Mutating a minibinder against a VOC domain-containing protein

The target, a VOC domain-containing protein: MDGRFTVARWLPYAARPANTPECCMLSHVMVGSNDIARSKTFYDTLLGSVFGAPAAFVNQANSGHTRLFYRHAGSSFCVSEPIDDAPASPGNGTTVGFVCDSPEQVRAFHDAAVAAGATSIEEPPGLRDSTMGPTWLAYVRDPDGNKLCAIHRP

The starting binder, 88 residues long: GEEEVRELFEEVLRILERAVRQVEAFGPSMTEEARQGLVARTKRLVMRAIERRGMPFSQQGQNIYDVLDRVESMEDIDEVVRLMRAHN

The target site combines a partly hydrophobic patch (Ile36, Ala37, Lys40 and Val58), a polar stretch of strand and loop from Gln60 to Thr66, and an acidic loop carrying Glu81, Asp84 and Asp85. The binder meets it with helices 1 and 2. All structures and outcomes here are computed predictions, not laboratory measurements. Each mutant is made from the running best, initially the starting binder, and compared with it.

Q: Binder Glu33, in helix 2, grazes target Asn62. Is E33Q worth pursuing for binding?

A: Not for binding, which is predicted to stay about the same. Gln33 rests against Asn62, but neither that contact nor the lost charge seems to matter much.

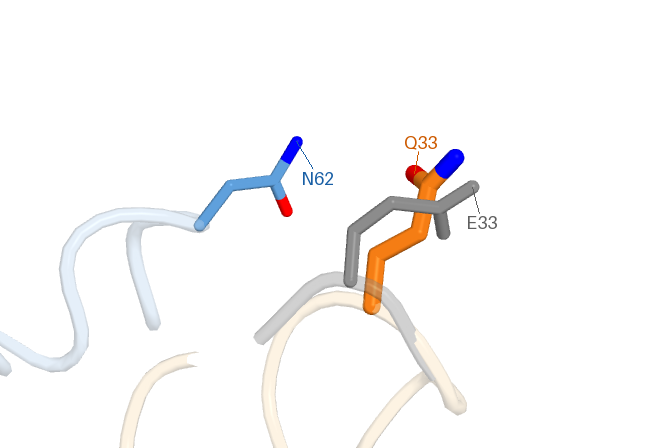
E33Q beside target Asn62, with the old side chain gray, the new one orange and target residues blue. These views use one predicted model apiece and draw its polar contacts as dashes; some don't hold up in repeat predictions, and the text doesn't count them.

Q: Binder Phe26, in helix 1, lies against target Ile36, Ala37, Lys40, Val58, Gln60 and Thr66. Does F26T disrupt association with the target?

A: Yes, predicted association is weaker, and the mutant cannot be placed reliably on the target. Threonine is probably too small and polar to cover this patch.

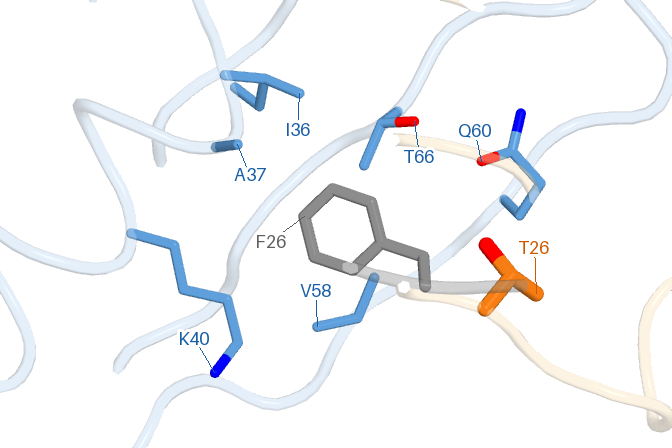
F26T among target Ile36, Ala37, Lys40 and Val58.

Q: Binder Arg21, in helix 1, forms a salt bridge with target Asp35. Binder Arg48, in helix 2, hydrogen-bonds to the target's Asp84 backbone and touches its Asp85. Would R21L/R48W be a stronger or a weaker candidate?

A: Neither; it is modelled as roughly equivalent. Leu21 has no consistent partner, and Trp48 only brushes target Pro87. The arginines' polar contacts appear dispensable, perhaps because water competes for them.

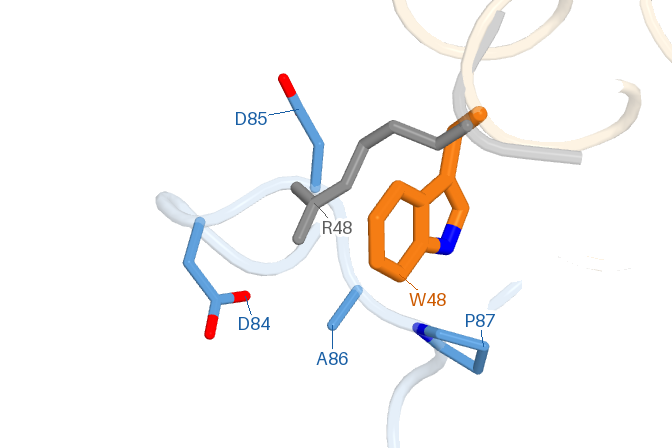
R48W near target Asp84, Asp85 and Pro87.

Q: Binder Ser29, in helix 1, hydrogen-bonds to target Gln60. If you tried S29A, what would you anticipate?

A: Essentially no change in predicted binding. Ala29 lacks the hydroxyl and hardly reaches Gln60, suggesting that this bond contributes little.

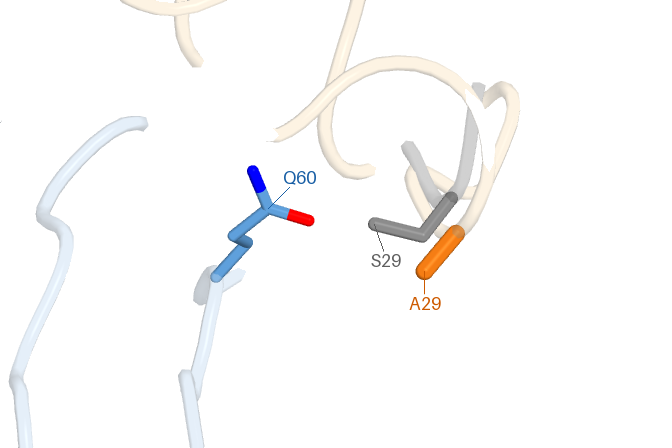
S29A beside target Gln60.

Q: Besides its bond to binder Ser29, target Gln60 touches binder Ala34 in helix 2. Is S29Q/A34F worth pursuing?

A: Not for predicted binding, which holds about level. Gln29 meets target Val58, while Phe34 lies against target Val58, Gln60 and Thr66 and makes a backbone hydrogen bond to Gln60. Binder Gln22 gains a hydrogen bond to target Glu81, and binder Arg48 a salt bridge to target Asp85. However, binder Phe26 and Arg41 lose their packing against Gln60 and Asp85, respectively, so gains and losses may cancel.

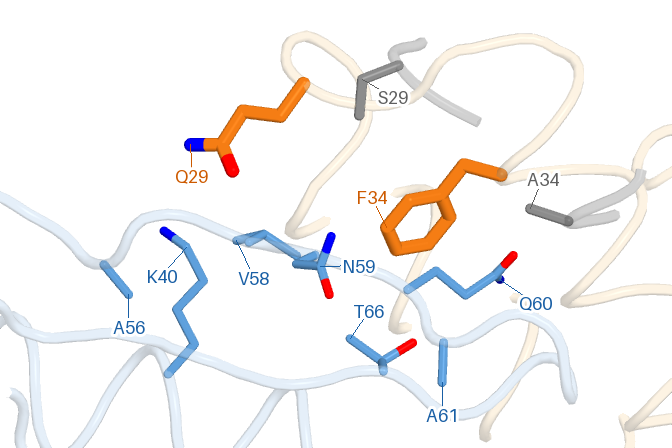
S29Q/A34F near target Val58, Gln60 and Thr66.

Q: Binder Gln22, in helix 1, rests on target Ile36. Does Q22K disrupt association?

A: No, predicted association improves, and this mutant becomes the running best. Lys22 still touches Ile36, lies against target Glu81 in a salt bridge, and hydrogen-bonds to the target's Thr66 and Gly64 backbone. Lysine likely fits because its hydrocarbon stem suits isoleucine while its positive tip reaches a cluster of oxygens.

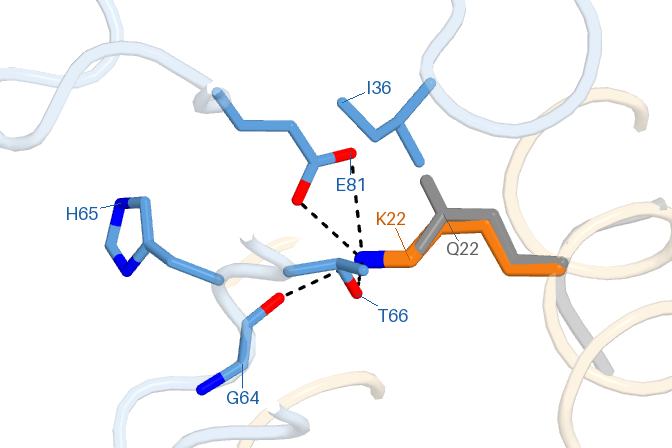
Q22K among target Ile36, Gly64, Thr66 and Glu81.

Q: Binder Lys22 now holds that network, while binder Glu33 grazes target Asn62. Would K22E/E33A be a stronger or a weaker candidate?

A: Weaker, the prediction suggests. Glu22 keeps contact with target Ile36 and Thr66 but loses the bond to target Gly64 and puts negative charge beside target Glu81. Ala33 scarcely meets Asn62. Repulsion is a plausible cause, though this mutant does not separate the two mutations.

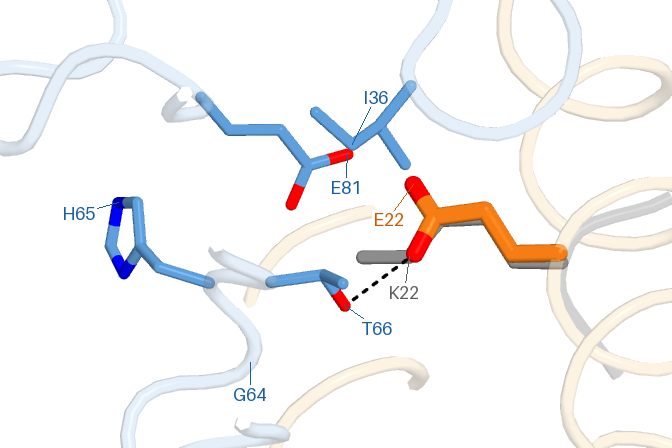
K22E among target Ile36, Gly64, Thr66 and Glu81.

Q: Binder Glu33 still only skims target Asn62. What would you anticipate from E33D?

A: Essentially no change in computed binding. The shorter Asp33 sits against Asn62, again suggesting that closer contact here counts for little.

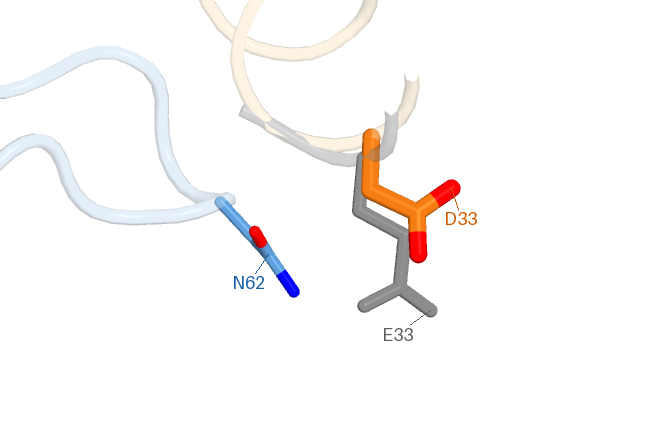
E33D beside target Asn62.

Q: Binder Ala25, in helix 1, lightly touches target Ala37. Is A25T worth pursuing?

A: Not for binding, which is expected to be much the same. Both Thr25 and binder Arg21 now lean on Ala37, with no evident benefit.

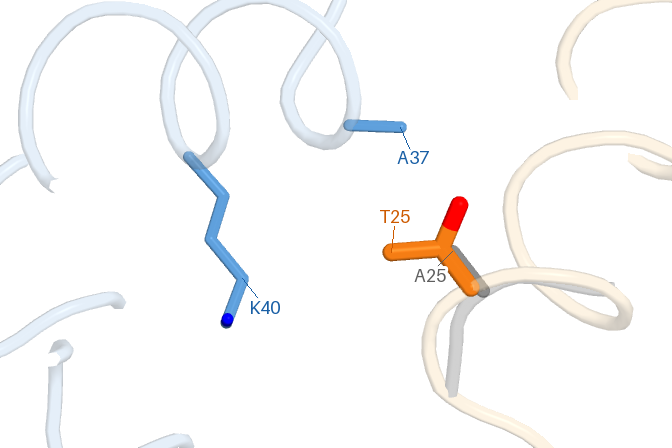
A25T near target Ala37 and Lys40.

Q: Binder Leu45, in helix 2, sits against target Asp85. Does L45V disrupt association?

A: No, modelled association is promoted, and L45V joins Q22K in the running best. Val45 keeps the Asp85 contact, and binder Arg44 gains a hydrogen bond to the target's Ser63 backbone. The smaller side chain may let its neighbours settle more favorably.

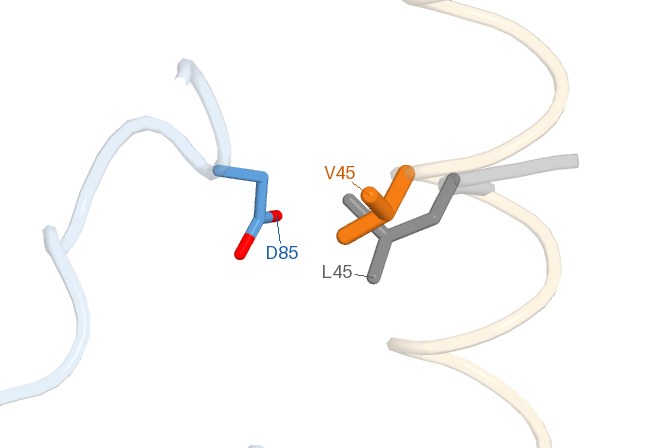
L45V beside target Asp85.

Q: In this running best, binder Glu33 rests against target Asn62. Would E33A alone be a stronger or a weaker candidate?

A: Neither; the prediction is about level. Ala33 maintains the contact, so a long acidic side chain seems unnecessary.

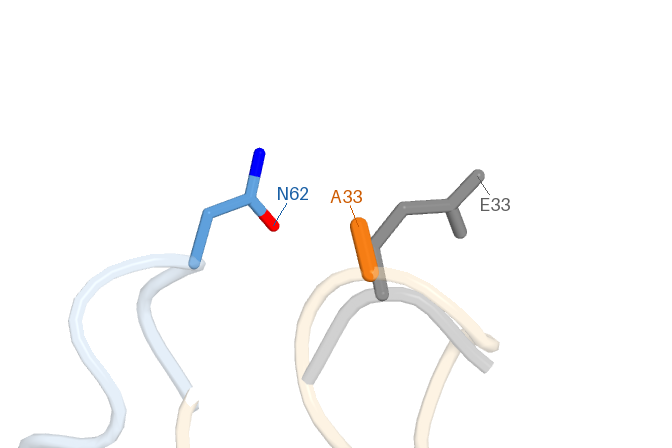
E33A beside target Asn62.

Q: Binder Arg41, in helix 2, lies against target Gly64, His65, Glu81 and Asp85, hydrogen-bonding to the histidine and forming salt bridges with both acids. Binder Arg44, a turn along, pairs with Asp85 and bonds to the target's Ser63 backbone. What would you anticipate from R41P/R44K?

A: A large decline in predicted binding, with no dependable bound arrangement. Proline removes a charge facing the acidic loop and probably distorts the helix, while lysine may not reproduce arginine's bonds. Either mutation could contribute.

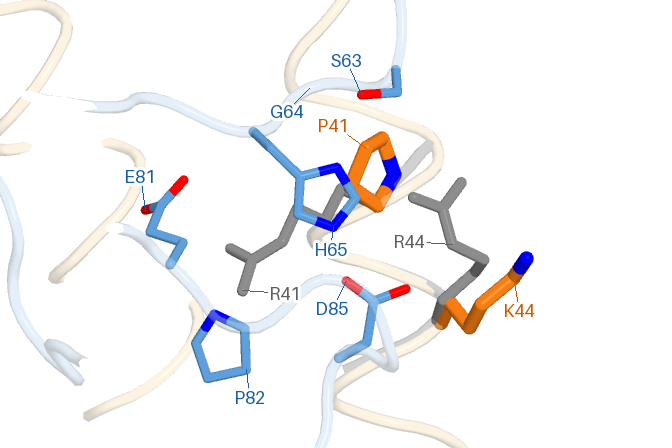
R41P/R44K overlaid on the earlier design's pose, near target Ser63, His65, Glu81 and Asp85.

Q: Binder Phe26 covers the patch around target Ile36, and binder Arg44 engages target Ser63 and Asp85. Is F26H/R44Y worth pursuing?

A: No, it is predicted to bind far worse, and its placement is uncertain. Histidine is more polar than phenylalanine, and tyrosine cannot form a salt bridge. Both changes plausibly hurt, but their shares are unknown.

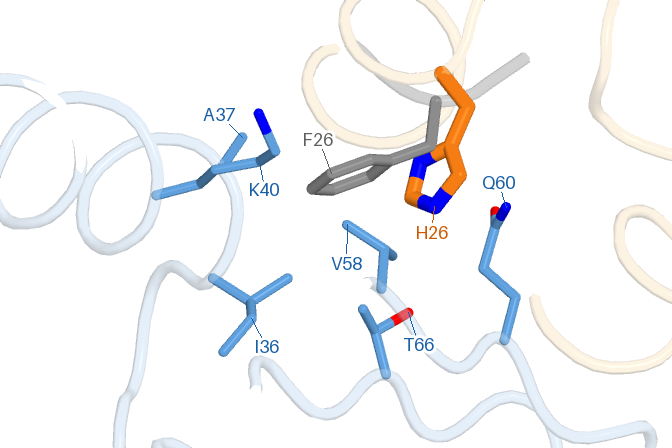
F26H overlaid on the earlier design's pose, near target Ile36, Ala37, Lys40 and Val58.

Q: Binder Val45 rests on target Asp85. Does V45I disrupt association?

A: Yes, computed association weakens. Ile45 hardly reaches Asp85, binder Arg48 stops packing against it, and binder Arg44 loses its bond to target Ser63. Since leucine also trails valine, extra bulk here may displace the neighbouring arginines.

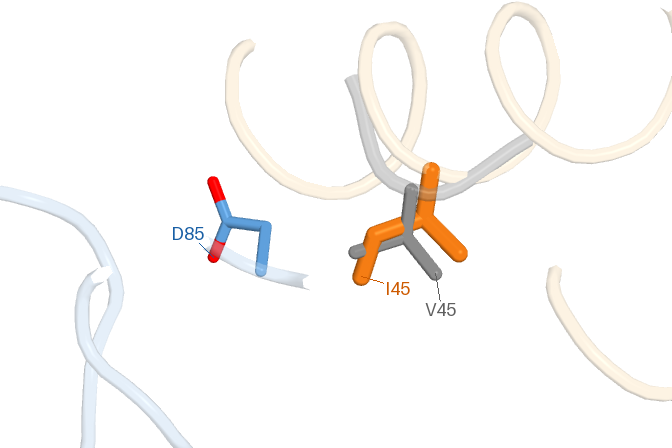
V45I beside target Asp85.

Q: In helix 2, binder Glu33 lies against target Asn62, and binder Leu38 brushes target Gly64. Would E33A/L38Q be a stronger or a weaker candidate?

A: Stronger, by prediction, and both mutations enter the running best. Ala33 and Gln38 touch the target much as their predecessors do, and binder Arg18 comes near the similarly charged target Arg38, so the contacts do not explain the gain. Because E33A alone is neutral, L38Q is probably responsible, by itself or together with Ala33.

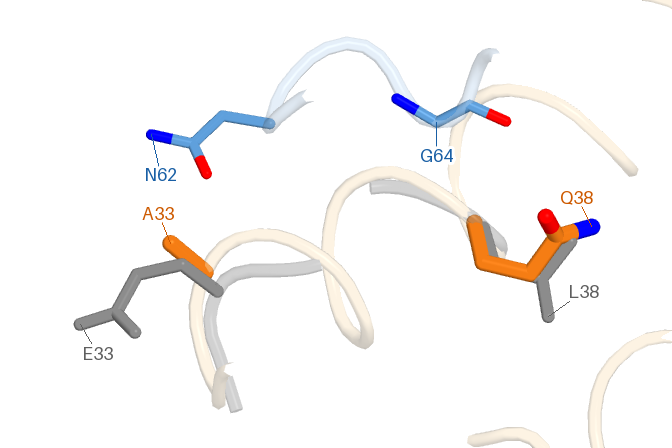
E33A/L38Q near target Asn62 and Gly64.

Q: Binder Lys22 engages target Ile36, Gly64, Thr66 and Glu81. If you tried K22Q, what would you anticipate?

A: A steep decline in predicted binding. Gln22 touches Ile36 and hydrogen-bonds to Glu81, but the salt bridge and the bonds to Gly64 and Thr66 disappear. Binder Arg41 also loses its bond to target His65, and binder Arg18 is no longer close to target Arg38. Taken with the other mutants at this position, this points to the value of lysine's positive tip.

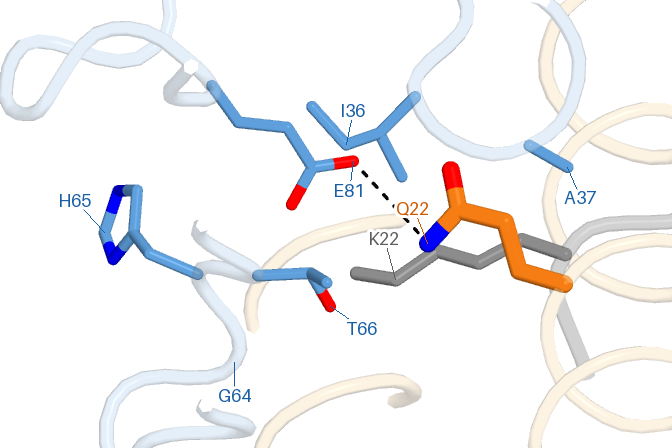
K22Q among target Ile36, Gly64, Thr66 and Glu81.

Q: Binder Ala34 now only skims target Gln60, Ala61, Asn62 and Gly64. Is A34Q worth pursuing?

A: Yes, it is predicted to bind better and becomes the running best. Gln34 lies against Gln60 and hydrogen-bonds to its backbone, and binder Gln38 now does the same with Gly64. These gains seem to outweigh losing binder Ala33's packing against Asn62 and binder Arg41's bond to target His65. Glutamine offers a side-chain amide that alanine and phenylalanine lack.

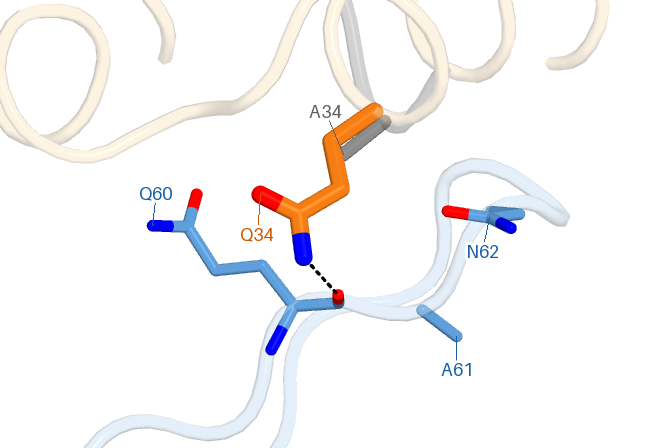
A34Q near target Gln60, Ala61 and Asn62.

The overall best carries Q22K/E33A/A34Q/L38Q/L45V and is predicted to bind far better than the starting binder: GEEEVRELFEEVLRILERAVRKVEAFGPSMTEAQRQGQVARTKRVVMRAIERRGMPFSQQGQNIYDVLDRVESMEDIDEVVRLMRAHN

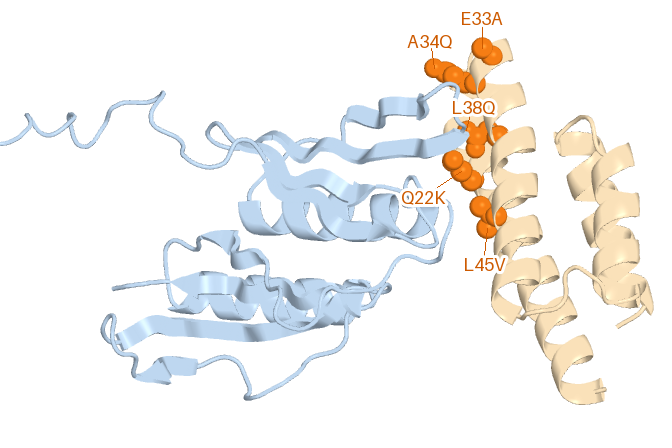
The final complex, with the target pale blue, the binder pale orange and side chains that differ from the start as orange spheres.

The predictions favor a binder that presents positive charge to the target's acidic loop, with Lys22 and Arg41 facing target Glu81, and Arg41 and Arg44 facing target Asp85. The evidence is clearest for Lys22, since these arginines change only alongside other mutations. The predictions also favor a hydrophobic ring at binder position 26 over target Ile36 and Val58, a compact valine at 45, and glutamines at 34 and 38 that reach the target's backbone.

Binder positions 21, 25, 29, 33 and 48 tolerate the substitutions tried, so an added contact there need not improve predicted binding. The choices to avoid, by these predictions, are glutamine or glutamate at 22, a smaller polar residue at 26, isoleucine or leucine at 45, and the pairs R41P/R44K and F26H/R44Y.